# Mutating a minibinder against Rv0080

The target is Rv0080, an uncharacterized protein from Mycobacterium tuberculosis. The binding site lies mostly on its β-strands, where hydrophobic side chains sit among hydroxyl groups, charged residues and exposed backbone.

Target sequence: MSPGSRRASPQSAREVVELDRDEAMRLLASVDHGRVVFTRAALPAIRPVNHLVVDGRVIGRTRLTAKVSVAVRSSADAGVVVAYEADDLDPRRRTGWSVVVTGLATEVSDPEQVARYQRLLHPWVNMAMDTVVAIEPEIVTGIRIVADSRTP

Starting minibinder, 81 residues: HNGSISGQRIAAAVRAVAAFQLFYKLRAKLKEKGLDKVVEEGDRERDELKAAYKKGQIDFEEFLEKLEEVVDRLKKIVESA

Structure prediction before any mutation:
């Protein structure tokens, strides 16, 4: 294969490019839902969550389970470590991005902040058991999947 | 085959959660035992690893491996105290 050329194929290779923290957080802010990864009864659990990014934190309103909220409450002194993943992947083009935030989750208990975040997060179900959780990013990883670029 | 990019990233997230959770659990036990100097050292090591990852000096797999080494060392100190 000659230097400086590329060969096209029906399933061109894809390149994974790591994102810096600011770009990853901006992409996370550009979508309104993801999934939280947490520990329940010593086993990993994953639940869909509706979210915002506010002041560098991931704010989630859970629609599926008090189980995330119970885990957070029972660890009130130390907080609960969770991960939060969101993506926008196109399986046909095999491109897109994925962002994972790992950090401490705490329940938001200030009534004024709870009311603010509930107004900003469009409710999927109007349930009295909804809780608002804040995740402080300890570490942020992000990738973008692009079509492989040509050799320069 | 678990080759989906989302599946791989979720698996890494599970590993990261486990490592950080154990770190904070051991940190709490070290504080309870009055080993504040060990707590400060562990915090410094964690923060140095986070900074190295943010600067691109290590990749995420290497970050997790090194964090797990810190966790293993803290665990041994808790067990011996």
């Amino acid at each position: 294969m000659s230097p400086g050329s590329r060969r096209a194929s029906p399933q061109s290779a894809r390149e994974v490019v790591e994102l810096d923290r600011d770009e990853a957080m901006r992409l996370l802010a550009s979508v309104d839902h993801g999934r939280v990864v947490f520990t329940r009864a010593a086993l990993p659990a994953i639940r869909p969550v509706n979210h915002l990014v506010v002041d560098g934190r991931v704010i989630g309103r859970t629609r599926l389970t008090a189980k995330v909220s119970v885990a957070v409450r029972s660890s009130a002194d130390a907080g609960v470590v969770v991960a939060y993943e969101a993506d926008d992947l196109d399986p046909r083009r095999r491109t897109g991005w994925s962002v994972v935030v790992t950090g401490l989750a705490t329940e938001v208990s200030d009534p004024e902040q709870v009311a603010r975040y509930q107004r900003l997060l469009h409710p999927w179900v109007n349930m009295a058991m909804d809780t608002v959780v804040a995740i402080e990013p300890e570490i942020v990883t992000g990738i973008r999947i692009v079509a492989d670029s040509r050799t320069p | 085959h678990n080759g989906s990019i989302s599946g791989q990233r979720i698996a890494a997230a599970v590993r990261a959660v486990a490592a950080f959770q154990l770190f904070y659990k051991l940190r709490a036990k070290l504080k309870e035992k009055g080993l504040d100097k060990v707590v400060e050292e562990g915090d410094r090591e964690r923060d140095e690893l986070k900074a190295a990852y943010k600067k691109g000096q290590i990749d995420f797999e290497e970050f997790l491996e090194k964090l797990e080494e810190v966790v293993d060392r803290l665990k041994k100190i808790v067990e011996s105290a």

Helix 1 of the binder runs across the site, from target Ile145 near one end to target Leu104 near the other. Helices 2 and 3 cover the neighbouring stretch around target Glu138, Ile139 and Thr141. Every structure here is predicted, and every binding outcome is computed rather than measured.

## Candidate 1: Ala16Ser

Once Ala16Ser is introduced, the predicted interaction with the target strengthens slightly. Alanine at this helix 1 position only grazes target Thr102, whereas serine rests against it and forms a hydrogen bond. The hydroxyl plausibly gives the threonine a polar partner while adding little bulk. This candidate becomes the current lead.

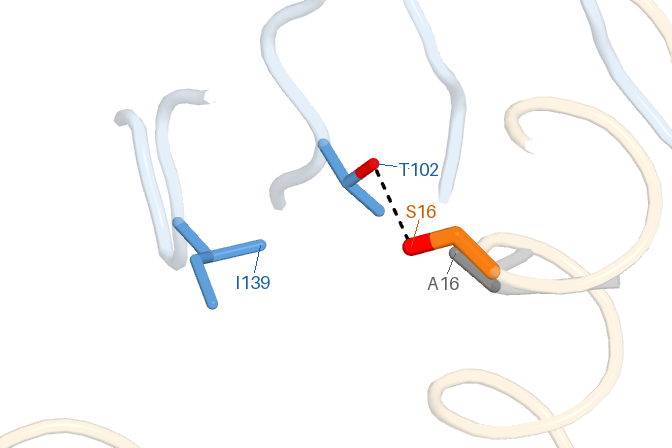
Ala16Ser beside target Thr102 and Ile139, with the old side chain gray, the new one orange and target residues blue. The close-ups each come from a single predicted structure, whose polar contacts are dashed; the text follows the consensus of the predictions, so the two can differ.

## Candidate 2: Arg9His

Following Arg9His, the modelled complex is far less stable. In helix 1, Arg9 hydrogen-bonds to both the backbone and side chains of target Ser98 and Thr141. Histidine keeps the bonds to Ser98 and touches target Val100, Thr141 and Ile143, but no longer bonds to Thr141. Its shorter side chain seems unable to bridge these polar groups. The lead keeps arginine.

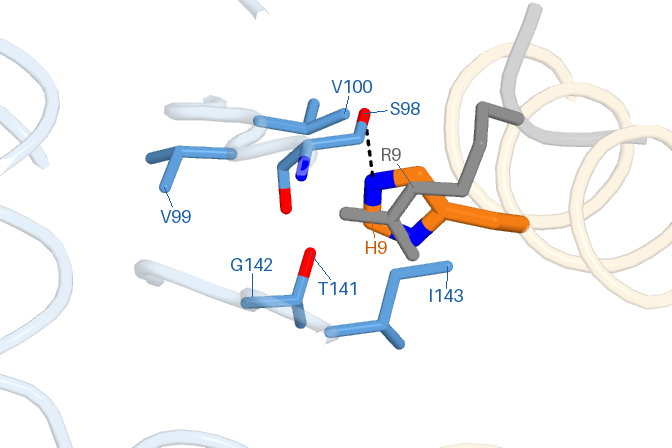
Arg9His among target Ser98, Val100, Thr141 and Ile143.

## Candidate 3: Tyr24Lys

Tyr24Lys is predicted to impair binding severely. Tyr24, on helix 1, lies against target Glu138 and hydrogen-bonds to it. Lysine could in principle pair with that acid, but this candidate cannot be placed reliably on the target, so its contacts offer no explanation. The mutation is dropped.

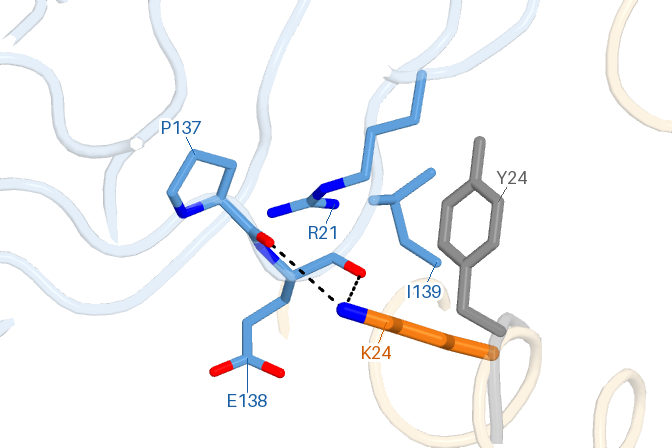
Tyr24Lys, with the old binder laid onto the new pose, near target Arg21, Glu138 and Ile139.

## Candidate 4: Tyr24Arg

With Tyr24Arg in place, the predicted interaction persists about unaltered. Arginine gives up target Glu138, instead contacting target Asp77 and Leu104 and hydrogen-bonding to the Gly79 backbone. Binder Arg46 also loses its salt bridge to Glu138, so gains and losses may cancel. Positive charge alone is therefore unlikely to explain the lysine result. The lead is unchanged.

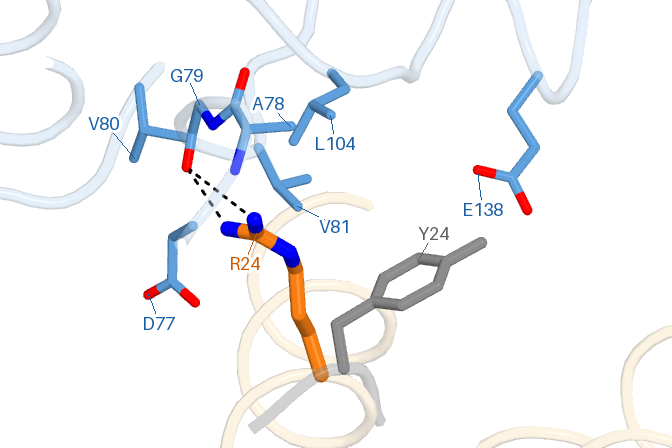
Tyr24Arg with target Asp77, Gly79, Leu104 and Glu138.

## Candidate 5: Gln21Met

Following Gln21Met, the modelled complex is about equally stable. Gln21 in helix 1 touches target Val81 and hydrogen-bonds to its backbone. Methionine loses that bond but lies against both Val81 and target Thr39. Added packing may offset the missing polar contacts, which include binder Arg46's salt bridge. Glutamine stays.

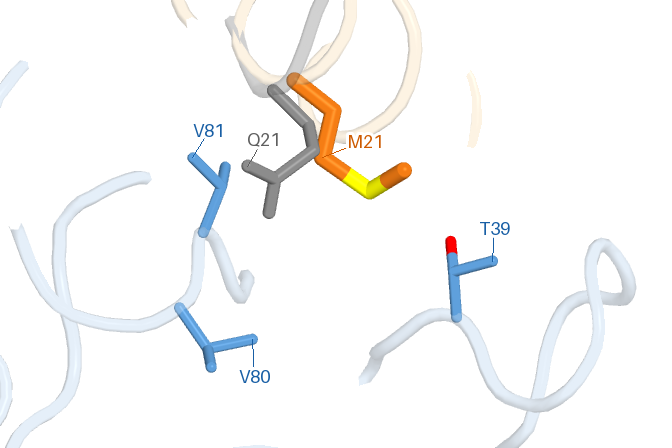
Gln21Met next to target Thr39, Val80 and Val81.

## Candidate 6: Arg9His, Arg46Asp, Lys50Leu and Tyr53Asn

Together, Arg9His, Arg46Asp, Lys50Leu and Tyr53Asn are expected to impair binding greatly. In the current lead, helix 2 residues Arg46 and Lys50 form salt bridges with target Glu138, and Tyr53 covers target Ile139 and Thr141. The mutations remove those positive charges and the aromatic ring, and no trustworthy arrangement of the complex emerges. Arg9His is very damaging alone, so the cost of the other changes is unknown. None is kept.

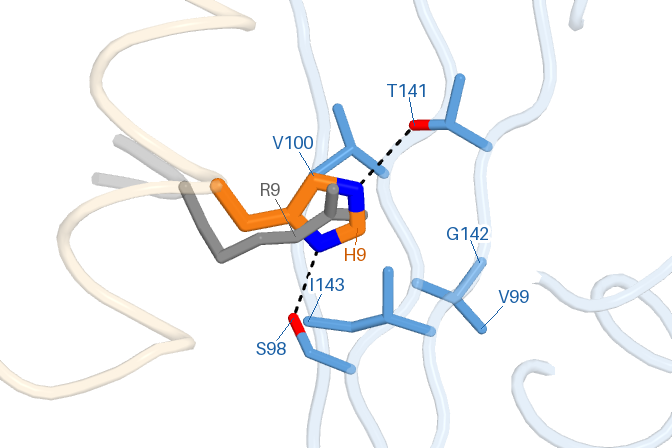
Arg9His in this combination, with target Ser98, Thr141 and Ile143.

## Candidate 7: His1Ile, Ser16Asn, Val17Trp and Lys54Glu

Once His1Ile, Ser16Asn, Val17Trp and Lys54Glu are introduced, the predicted interaction weakens sharply. Val17 in helix 1 fits against target Val81, Val82 and Ala83. Tryptophan also reaches target Val37, Phe38 and Pro44, but the binder shifts and its Arg9 loses side-chain contact with target Ser98.

Binder Asn16 still bonds to target Thr102. Previously unengaged positions find partners: binder Ile1 meets target Leu89 and Ile145, and binder Glu54 pairs with target Arg21. The bulky tryptophan may displace the helix, although no variant isolates it. The set is discarded.

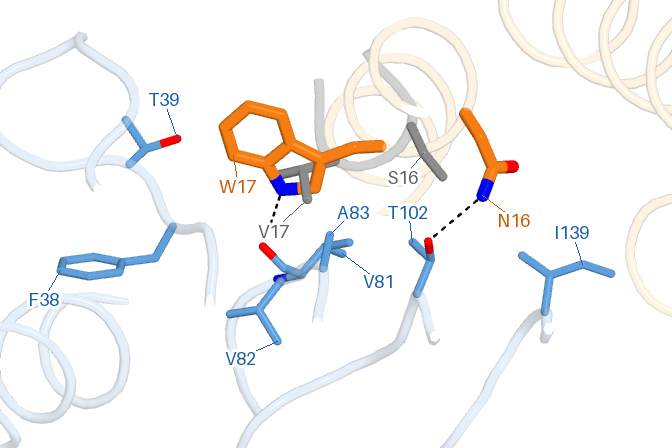
Val17Trp and Ser16Asn with target Phe38, Val81, Val82, Ala83 and Thr102.

## Candidate 8: Ser16Leu

Following Ser16Leu, the modelled complex is less stable. Leucine touches target Thr102 and Ile139 but cannot replace serine's hydrogen bond to Thr102. The binder moves, and its Gln21 loses the bond to the target Val81 backbone. This space appears better suited to a small side chain, and serine remains.

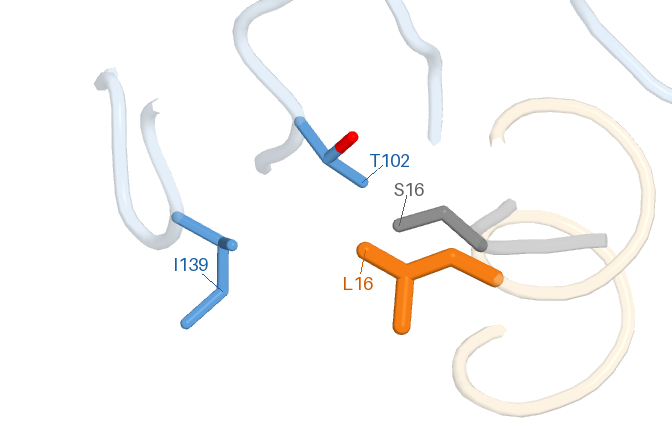
Ser16Leu beside target Thr102 and Ile139.

## Candidate 9: Lys54Glu

Lys54Glu is predicted to improve binding. Lysine at this helix 2 position has no lasting partner, while glutamate forms a salt bridge with Arg21 on a target helix. Binder Lys50 also gains contact with target Ile139. Charge complementarity is the likely benefit, apparently outweighed by the accompanying mutations in candidate 7. The current lead now carries Ala16Ser and Lys54Glu.

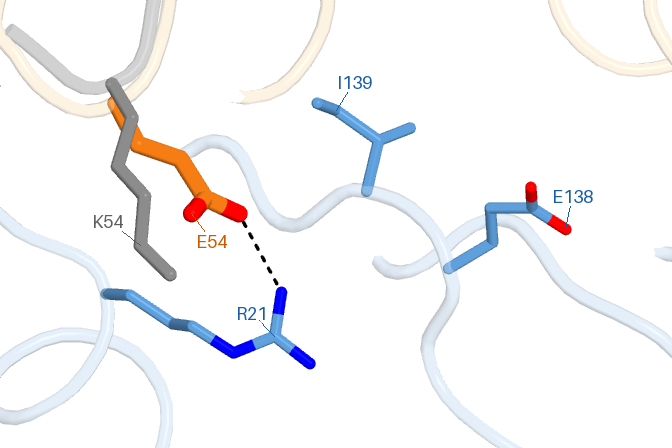
Lys54Glu with target Arg21, Glu138 and Ile139.

## Candidate 10: Ala28Arg

Once Ala28Arg is introduced, the computed interaction weakens. Ala28 in helix 1 sits against Ala78 in a target loop, whereas arginine forms a salt bridge with neighbouring Asp77. Meanwhile, binder Gln21 loses its hydrogen bonds to the backbone of target Gly79 and Val81. Accommodating the new charge pair may cost more than it returns. Alanine is retained.

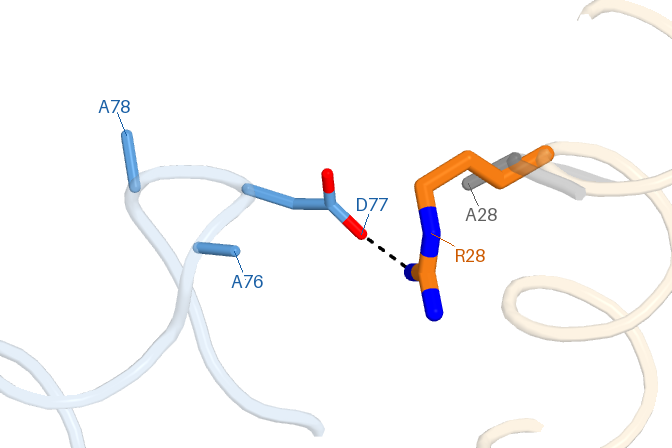
Ala28Arg near target Ala76, Asp77 and Ala78.

## Candidate 11: Lys25Met

Following Lys25Met, the predicted complex is about as stable as before. Both side chains merely brush target Ala78 from helix 1, which suggests that this position contributes little to the interface. The mutation is not carried forward.

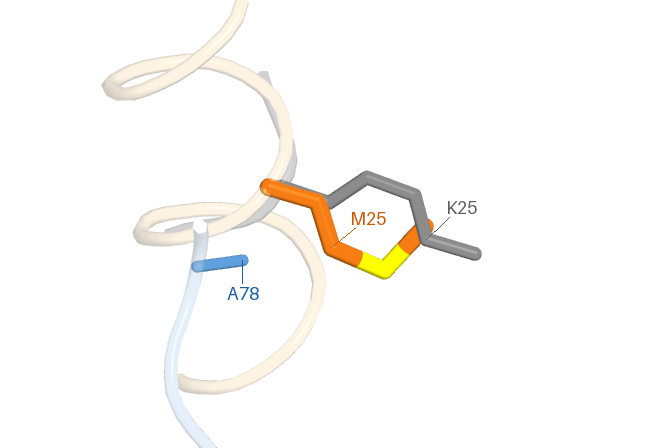
Lys25Met near target Ala78.

## Candidate 12: Gln21Trp

Gln21Trp is expected to impair binding. Tryptophan contacts target Thr39 but gives up glutamine's backbone bonds to target Gly79 and Val81. Neither it nor binder Val17 now rests on Val81. Methionine is tolerated in an earlier lead without a backbone bond, so excess bulk and lost packing seem a better explanation than lost polarity alone. The lead keeps glutamine.

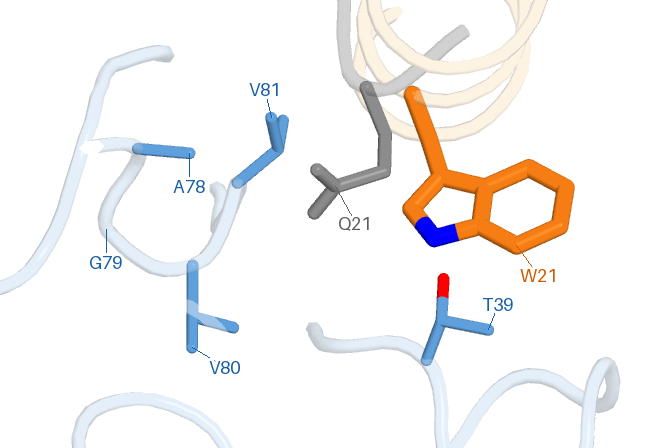
Gln21Trp with target Thr39, Gly79 and Val81.

## Candidate 13: His1Asn, Ser6Met, Tyr24Arg and Arg46Lys

Once His1Asn, Ser6Met, Tyr24Arg and Arg46Lys are introduced, the predicted interaction strengthens slightly. Ser6 in helix 1 hardly reaches the target, while methionine lies across target Glu85, Leu89 and Ser98. Binder Arg24 exchanges target Glu138 for a bond to the Gly79 backbone and maintains contact with target Leu104. Binder Lys46 preserves the salt bridge to Glu138, and position 1 remains unengaged.

Methionine's extra packing is a plausible contributor, but the gain cannot be assigned to any single mutation. All four enter the current lead.

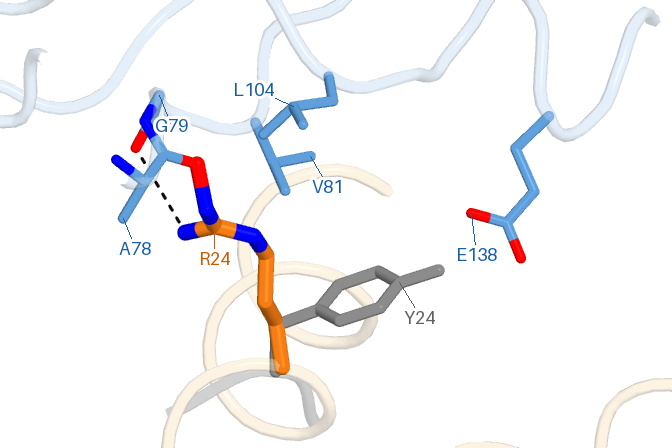
Tyr24Arg in this combination, with target Gly79, Leu104 and Glu138.

## Candidate 14: Phe60Ser

Following Phe60Ser, the modelled complex is much less stable. Phe60 in helix 3 covers target Ile139 and Thr141. Serine still touches Thr141 and adds a hydrogen bond to target Glu18, but loses Ile139, and binder Arg9 loses its bond to the target Ser98 backbone. The new polar contact apparently cannot replace the ring's hydrophobic surface. Phenylalanine stays.

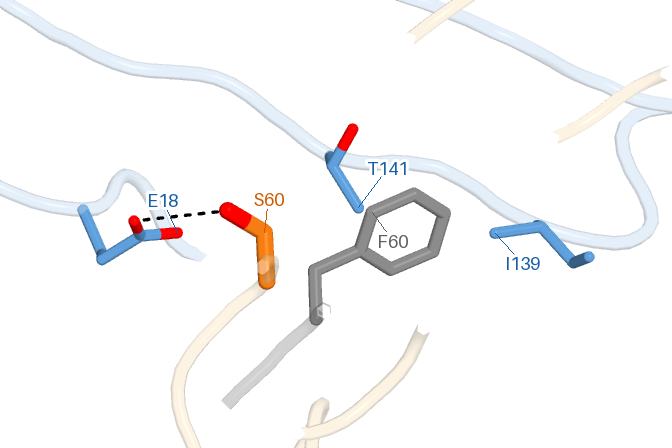
Phe60Ser with target Glu18, Ile139 and Thr141.

## Candidate 15: Met6Leu, Phe60Ala, Glu65Asp and Asp72Glu

Met6Leu, Phe60Ala, Glu65Asp and Asp72Glu together are predicted to impair binding. Binder Leu6 contacts target Arg35 in place of Glu85, Leu89 and Ser98, and binder Ala60 scarcely reaches target Ile139 and Thr141. The salt bridge to target Arg21 also disappears. Positions 65 and 72 in helix 3 make no persistent target contact before or after, so the changes at 6 and 60 are the likelier causes, in unknown proportion. The lead is unchanged.

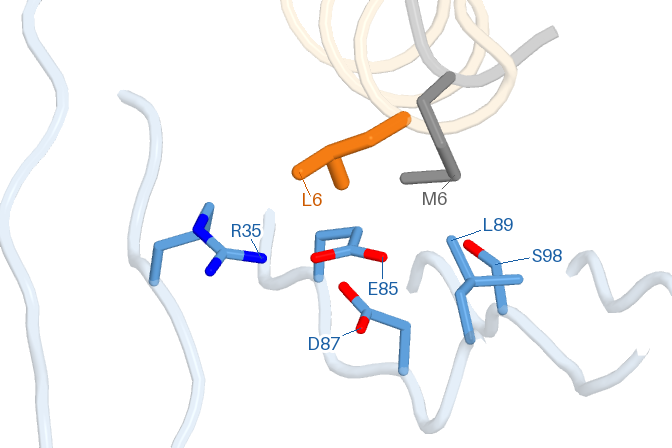
Met6Leu among target Arg35, Glu85, Leu89 and Ser98.

## Candidate 16: Phe60Ile

With Phe60Ile in place, the computed interaction weakens. Isoleucine keeps phenylalanine's contact with target Thr141 but loses target Ile139. Hydrophobicity alone seems insufficient, as the shorter, branched side chain lacks the ring's reach. The mutation is dropped.

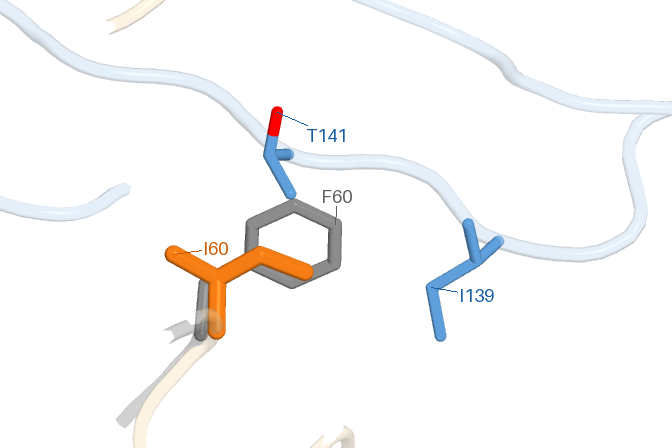
Phe60Ile beside target Ile139 and Thr141.

## Candidate 17: Arg9Met

Following Arg9Met, the predicted complex is less stable. Methionine preserves packing against target Ser98 and Ile143 but makes none of arginine's hydrogen bonds to target Ser98 and Thr141. Together with the histidine result, this suggests that the position needs both length and a hydrogen-bonding tip. Arginine is retained.

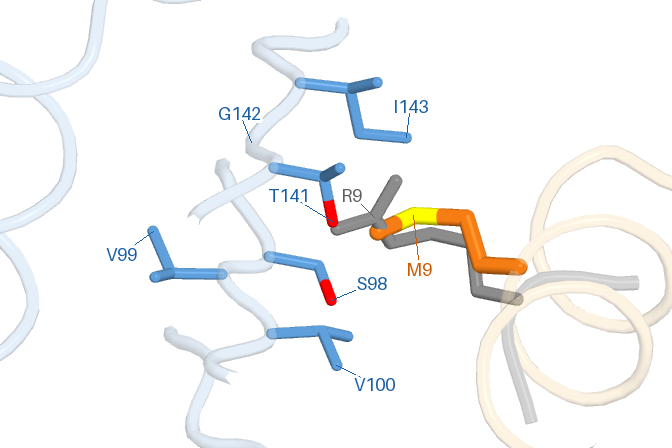
Arg9Met among target Ser98, Thr141 and Ile143.

## The final lead and what the target wants

Candidate 13 is the best design overall, with predicted binding far better than that of the starting design. It carries His1Asn, Ser6Met, Ala16Ser, Tyr24Arg, Arg46Lys and Lys54Glu.

Final sequence: NNGSIMGQRIAAAVRSVAAFQLFRKLRAKLKEKGLDKVVEEGDREKDELKAAYEKGQIDFEEFLEKLEEVVDRLKKIVESA

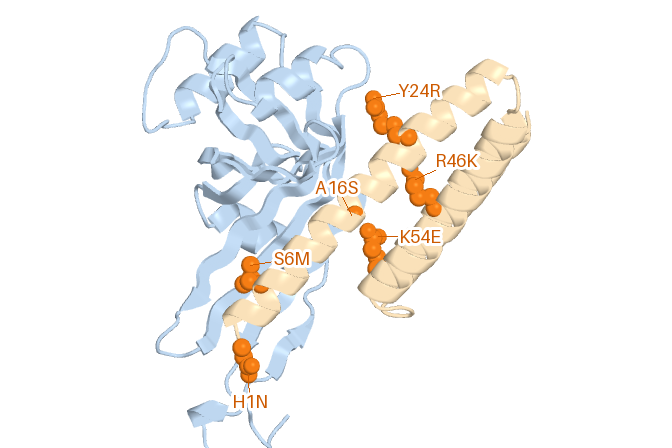
The whole final complex, with the target pale blue, the binder pale orange and side chains that differ from the start as orange spheres.

On helix 1, the predictions favor arginine at position 9 to bridge target Ser98 and Thr141, and a small hydrogen-bonding serine at 16 beside target Thr102. Binder Met6, Ile10, Val14, Val17 and Phe20 supply the surrounding packing, although none is tested alone. Position 21 accepts glutamine or methionine against target Val81, and position 24 accepts tyrosine or arginine, which use different hydrogen-bond partners.

On helices 2 and 3, the predictions favor glutamate at 54 opposite target Arg21, and phenylalanine at 60 over target Ile139 and Thr141. The best model also keeps positive side chains at 46 and 50 near target Glu138, and the rings of binder Tyr53 and Phe63 against target Ile139.

The predictions argue against bulky replacements such as leucine at 16, tryptophan at 21 and arginine at 28, against lysine at 24, and against smaller side chains at 9 or 60. They tend to favor a new contact when it leaves the existing backbone hydrogen bonds and hydrophobic packing largely in place.